Substitutions in a minibinder against an Aha1-like domain protein from Paenibacillaceae

The target is an Activator of Hsp90 ATPase homologue 1/2-like C-terminal domain-containing protein from Paenibacillaceae, and the sequence used may represent one domain of it. The binding site lies mainly on β-strands, bordered by loops and a helix, and mixes charged, polar and nonpolar side chains.

Target sequence: MVTERITGQTAAAGFQIGVRKTLAATREQLWNWLLSRQGLGHWLGELDELPLESGLRYETEEGVTGEVRVVKLQEQLRLTWQPPGWLAPSTVQIRLLAAAEDKTTLSFHQEKLRDAAARERMKQRWEAAIAAAQAAVTEMNG

Starting binder, a helical protein of 65 residues: SDAETLREYDALMRRLSGSEDVTFDLAVAVSPEAAALYRLAVMSDSEEDYYRYLRQTVAVLRRLA

The predicted pose of the binder on its target:
Amino acid sequence: MVTERITGQTAAAGFQIGVRKTLAATREQLWNWLLSRQGLGHWLGELDELPLESGLRYETEEGVTGEVRVVKLQEQLRLTWQPPGWLAPSTVQIRLLAAAEDKTTLSFHQEKLRDAAARERMKQRWEAAIAAAQAAVTEMNG
Amino acid sequence: SDAETLREYDALMRRLSGSEDVTFDLAVAVSPEAAALYRLAVMSDSEEDYYRYLRQTVAVLRRLA
């Protein structure tokens, strides 16, 4: 049996979803886009600037609230994410993984979703966010 | 290498699940042990631990393939 606790996490994961894609971009390019106002609007919500320090809270214009949990510059971001009407927050994580020279895998993972319908809606959101990232990278490199 | 490990994970999951789109429920159906290791990889706080758990995940999946 393989079991290991990760710092600050519980065993209760709820429904989960992960999507990822390798993009022709550097970690820096994707990180900067993800945290730009334009990028944030595609995945987090409408917000001018996300605080990049563990323990800080945020609220987007449409009322999504959360707390930043892990920040590793250009590598990893984990935060809680609770839109209006949800009874509890979910946990969203982004990883940027080197795939090859000037190629990076952008990975979204989310857990603590209430049911399969929420999981499917979130899958579509993260796929759309990745498509937006791809379009932005293509414009930067074009 | 780390990138090769991730590609191998994807290839094994596609083969064992029969799907290009692997949800966590489908991963659990393939192997509860591998799915638990993969979650540890995803929720780790460093890239080193991510790939350490991912290699363990791949080792489990290889035995099923």

All structures and changes in binding described here come from computation, and none is measured in the laboratory. Every substitution is in the binder. Each variant is built on and compared with the template, the best design up to that point.

(1) D10E is modeled first, and it appears to impair binding. Binder Asp10, in helix 1, forms a salt bridge with target Arg20, and Glu10 does the same. The contacts do not explain the decline, although the longer side chain may be harder to hold in place.

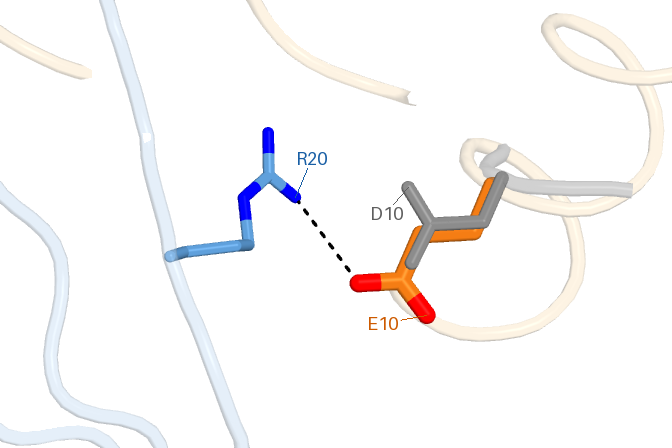
D10E beside target Arg20, with the old side chain gray, the new one orange and target residues blue. The close-ups each come from a single predicted structure, whose polar contacts are dashed; the discussion ignores those that don't recur across predictions.

(2) The V42E mutant should bind the target more avidly than the template. Binder Val42, in helix 3, packs against target His109 and hydrogen-bonds through its backbone to Gln93 and Arg95. Glu42 keeps these contacts and adds a side-chain hydrogen bond to Gln93 and a salt bridge with Arg95, while binder Ser44 gives up its side-chain bond to that arginine. A carboxylate probably suits this basic, polar patch better than a hydrocarbon does. V42E becomes the template.

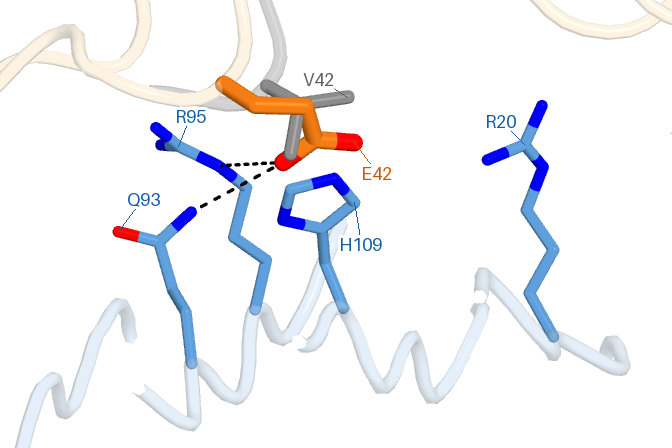
V42E with target Arg20, Gln93, Arg95 and His109.

(3) With A3E, predicted binding goes down. Either side chain at this helix 1 position rests against target Ala99. Elsewhere, binder Glu42 loses its side-chain bond to target Gln93, and binder Ser44 regains its own to Arg95. The local contact offers no clear cause for the decline.

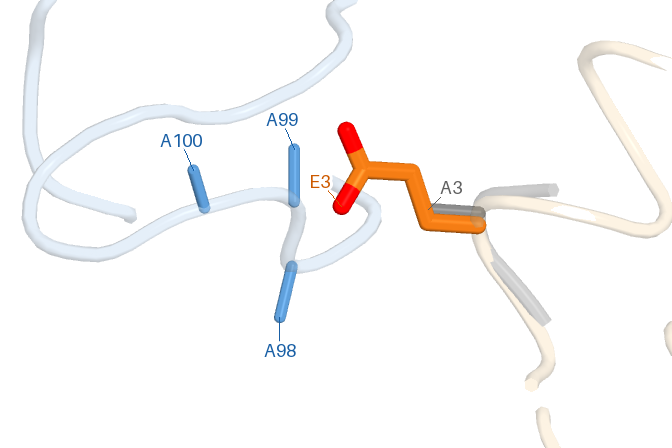
A3E with target Ala98, Ala99 and Ala100.

(4) Per the model, S44A probably impairs recognition of the target. Binder Ser44, in the loop after helix 3, makes backbone hydrogen bonds to target Gln76, Arg78 and Arg95, and Ala44 loses the bond to Arg78. The serine hydroxyl may help shape the loop so that its backbone meets these side chains.

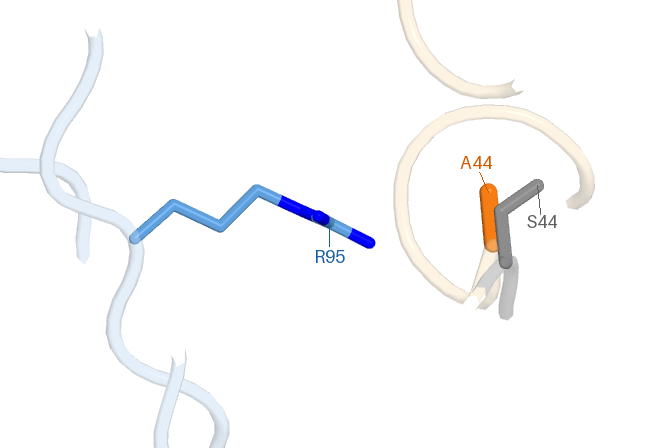
S44A beside target Arg95.

(5) The E42L form is predicted to perform far worse than the template. Binder Leu42 preserves the backbone bonds and the packing against target His109, but cannot form the salt bridge with Arg95 or the side-chain bond to Gln93. Like the original valine, it offers only a nonpolar surface, which supports the inference that the benefit of Glu42 lies in its carboxylate.

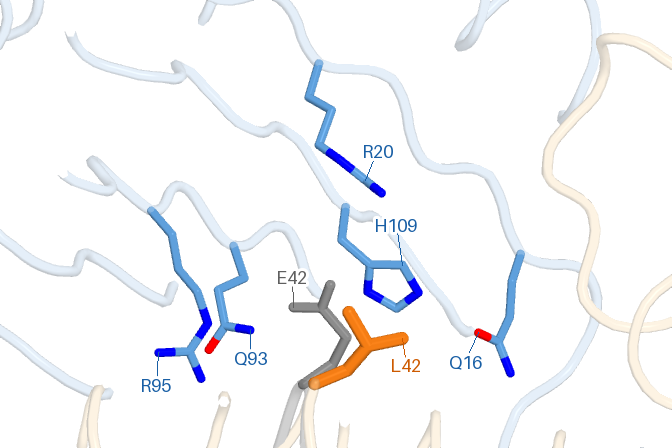
E42L with target Gln16, Arg20, Gln93, Arg95 and His109.

(6) Predicted affinity for the D10Y variant falls sharply. Binder Tyr10 packs against target Arg20 and hydrogen-bonds to it, but the salt bridge is gone. The binder shifts, and its Leu6 moves from target Arg20 to Leu97. Together with D10E, this suggests that both the charge and the short reach of aspartate matter here.

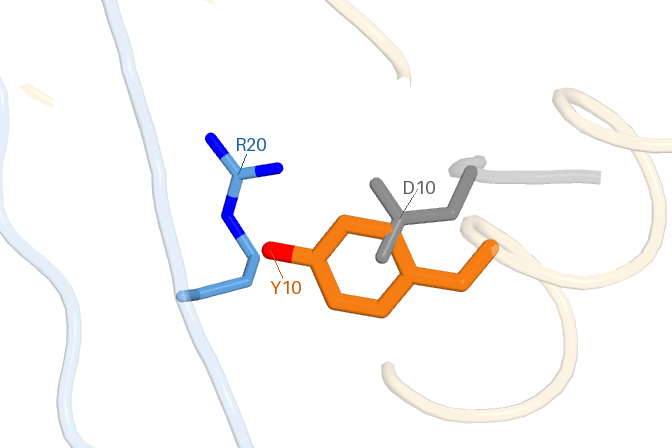
D10Y beside target Arg20.

(7) Modeling F24K indicates severely impaired binding. Binder Phe24, in helix 2, packs against target Gln16, whereas Lys24 only grazes Ile17 and Gly18, and the binder changes position. Glycine leaves a flat opening on a strand, which a broad aromatic ring probably covers better than a flexible, charged chain.

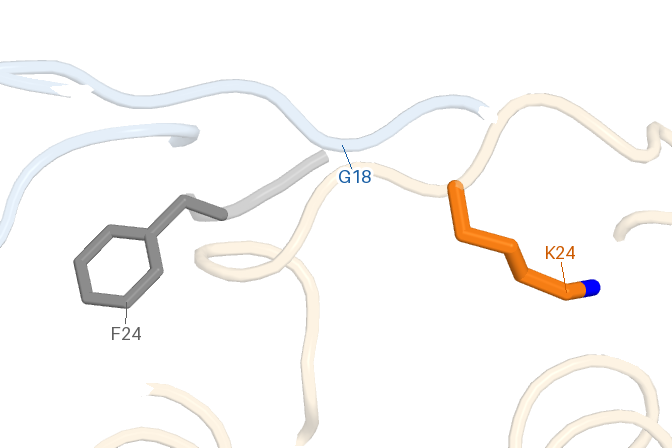
F24K near target Gly18, with the old binder laid onto the new pose.

(8) The E42R mutant should bind much less avidly than the template. Binder Arg42 retains the backbone bonds and the contact with target His109, but its side chain hydrogen-bonds to Gln16 instead of Gln93, the salt bridge with Arg95 disappears, and the pose moves. A positive charge is probably unwelcome near target Arg95 and Arg20. Of the residues tried here, only glutamate complements them.

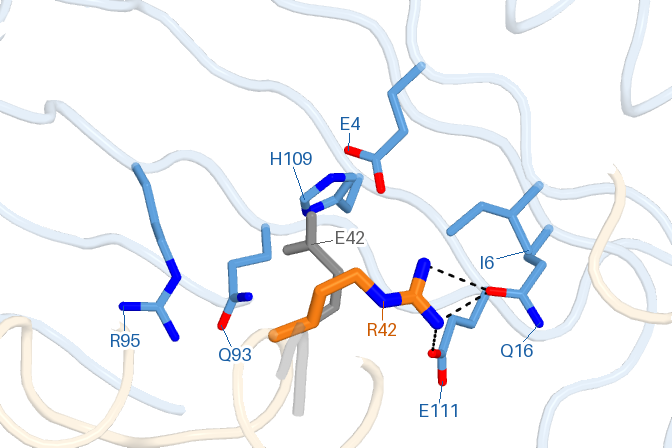
E42R with surrounding target residues, including Gln16, Gln93, Arg95 and His109.

(9) With E47R, predicted binding goes up substantially. Binder Glu47, in helix 4, forms a salt bridge with target Arg27 and packs against Leu97, but also lies near the like-charged Glu75. Arg47 makes no persistent contact with the target. The binder settles differently: its Leu6 leaves target Arg20 for Leu97 and Ala99, its Arg7 hydrogen-bonds to the backbone of Ala99, and its Asp21 parts from target Lys123.

The gain may reflect relief of the repulsion from Glu75, the new seating of helix 1, or both. Similar helix 1 contacts appear with D10Y, so they are evidently not sufficient alone. The template is now V42E/E47R.

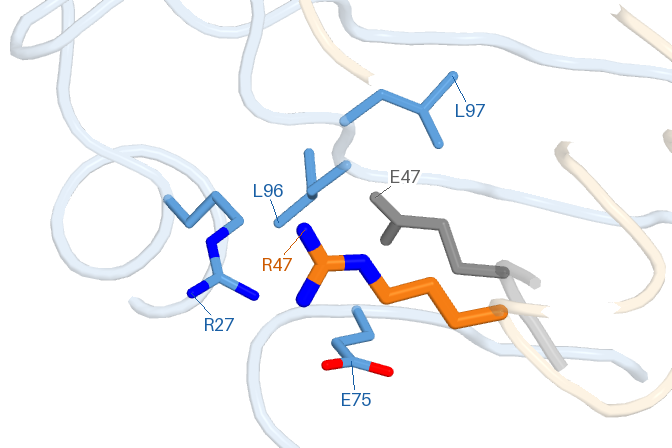
E47R with target Arg27, Glu75, Leu96 and Leu97.

(10) According to the model, A3I probably leaves recognition of the target intact. Binder Ile3 lies against target Ala99, as Ala3 does, and no other contact changes. This position near the binder's N-terminus seems to have room for a larger nonpolar group but nothing more for it to engage. Ala3 is retained.

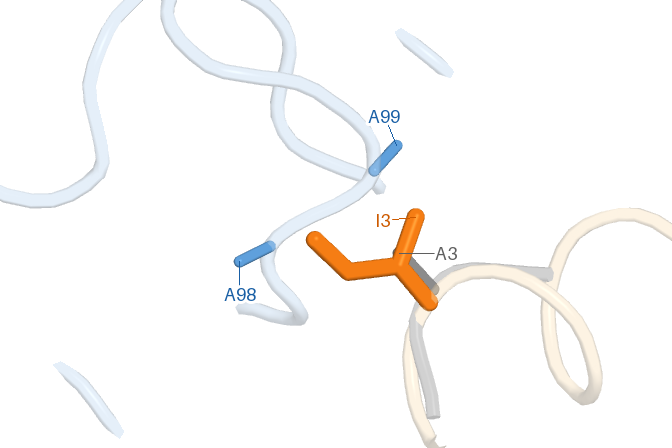
A3I with target Ala98 and Ala99.

(11) The R39M form is expected to perform far worse than the template. Binder Arg39, in helix 3, forms a salt bridge with target Glu111, which Met39 trades for packing against Gln9, Thr10 and Gln16. In addition, binder Val22 loses its backbone pairing with target Arg20, and binder Phe24 leaves Gly18 and His109. The charge pair probably helps hold this neighboring segment in place.

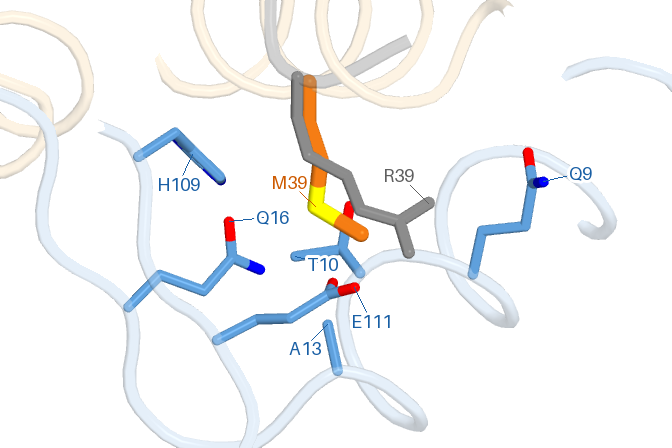
R39M with nearby target residues, including Gln9, Thr10, Gln16 and Glu111.

(12) Predicted affinity for the A41I variant drops steeply. Binder Ala41, in helix 3, makes a backbone hydrogen bond to target Arg95, a residue that Ile41 hardly reaches. Binder Phe24 also loses contact with target Gln16 and His109. The bulkier side chain finds no new partner on the target and may instead disturb the binder's own packing.

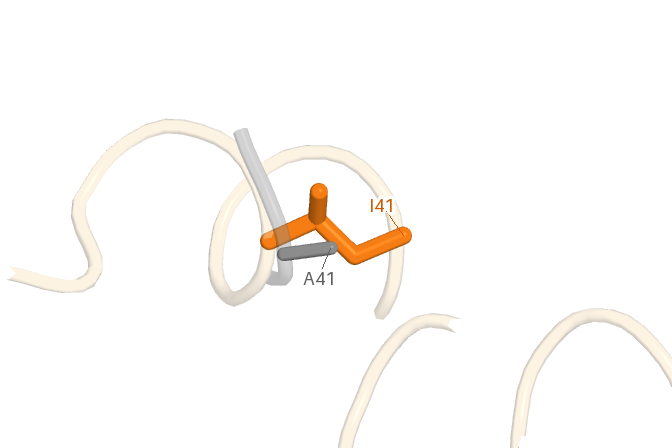
A41I, with no target residue close enough to be drawn.

(13) A3E is modeled again, now on V42E/E47R, and appears to leave binding unaffected. Binder Glu3 touches target Ala99 just as alanine does, and this time the contacts of binder Glu42 are undisturbed. The cost seen in variant 3 thus seems to depend on the template. Ala3 stays.

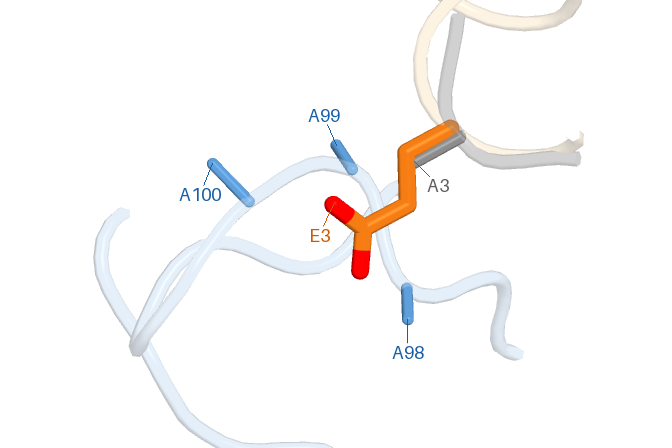
A3E with target Ala98, Ala99 and Ala100.

(14) The Y38L mutant should bind far less avidly than the template. Binder Tyr38, in helix 3, hydrogen-bonds to target Arg20 and packs against both Arg20 and His109, while Leu38 keeps no stable contact. The salt bridge from binder Asp10 to Arg20 is lost too. Tyrosine probably positions this arginine for other partners, a role for which leucine lacks the reach, the ring and the hydroxyl.

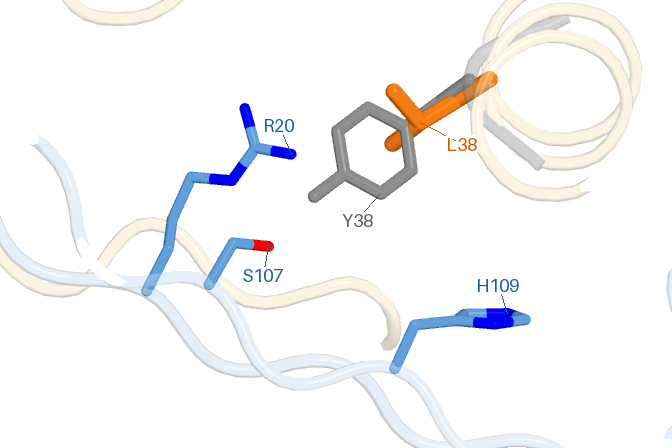
Y38L with target Arg20, Ser107 and His109.

(15) With L6F, computed binding goes down by a wide margin. Binder Leu6, in helix 1, fits against target Leu97 and Ala99. Phe6 keeps Leu97 but touches Thr105 instead of Ala99, while binder Ala3 loses target Ala99 and binder Tyr9 loses Arg20. The ring is probably too large for this nonpolar patch and displaces the helix.

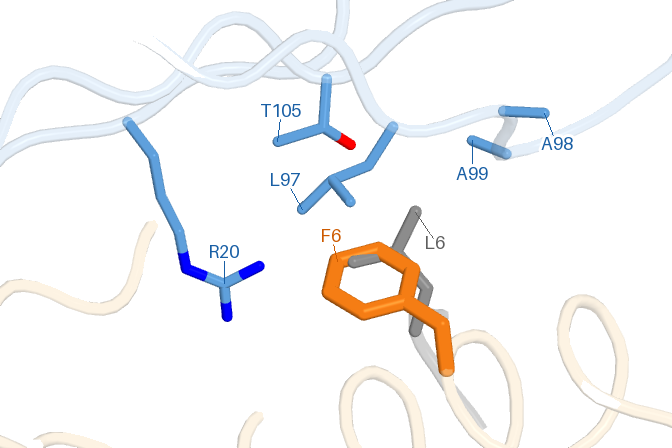
L6F with target Arg20, Leu97, Ala98, Ala99 and Thr105.

(16) Per the model, A41L probably impairs recognition severely. Unlike isoleucine, binder Leu41 preserves the backbone bond to target Arg95, so loss of that bond cannot account for both results. Some contacts form elsewhere, but binder Ala3 separates from target Ala99 and binder Thr23 from Val19. The simplest inference is that position 41 has little room for a large side chain.

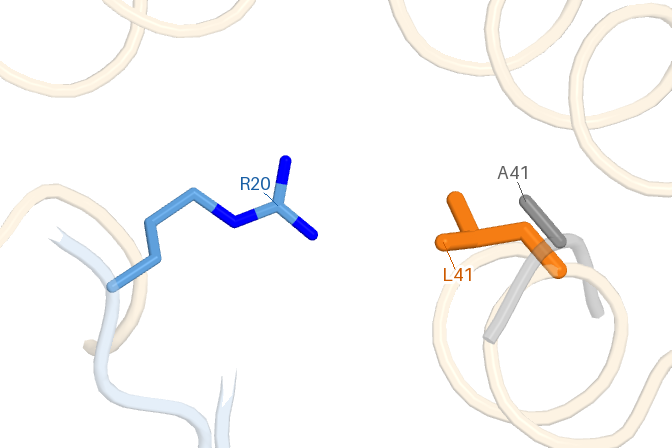
A41L near target Arg20.

The best design overall is V42E/E47R. It is predicted to bind far better than the starting binder, and its interface is modeled with confidence.

Final sequence: SDAETLREYDALMRRLSGSEDVTFDLAVAVSPEAAALYRLAEMSDSREDYYRYLRQTVAVLRRLA

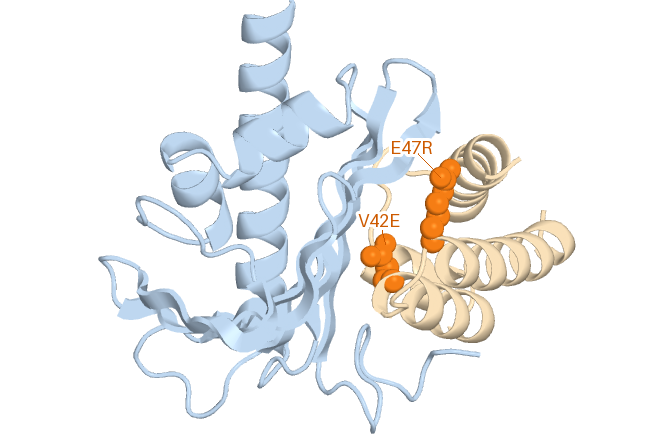
The final complex, with the target pale blue, the binder pale orange and the side chains that differ from the start as orange spheres.

The predictions favor a binder organized around target Arg20 and Arg95. Glutamate at binder position 42 pairs with both in the final model, while a short acid at 10 and tyrosine at 38 also engage Arg20. Binder Tyr50, which is not varied, contacts both arginines as well. Around this center, the model prefers arginine at 39 for target Glu111, an aromatic ring at 24 over Gly18, and leucine at 6 against Leu97 and Ala99. Alanine at 41 and serine at 44 accompany a run of backbone hydrogen bonds to target Gln76, Arg78 and Arg95. At 47, arginine is favored over glutamate despite making no lasting contact, and position 3 is tolerant in the final design.

The predictions disfavor nonpolar or positive residues at 42, a longer acid or tyrosine at 10, lysine at 24, and added bulk at 6 or 41. They also argue against replacing the polar side chains at 38, 39 and 44 with nonpolar ones, and against an acid at 47, where it lies near target Glu75.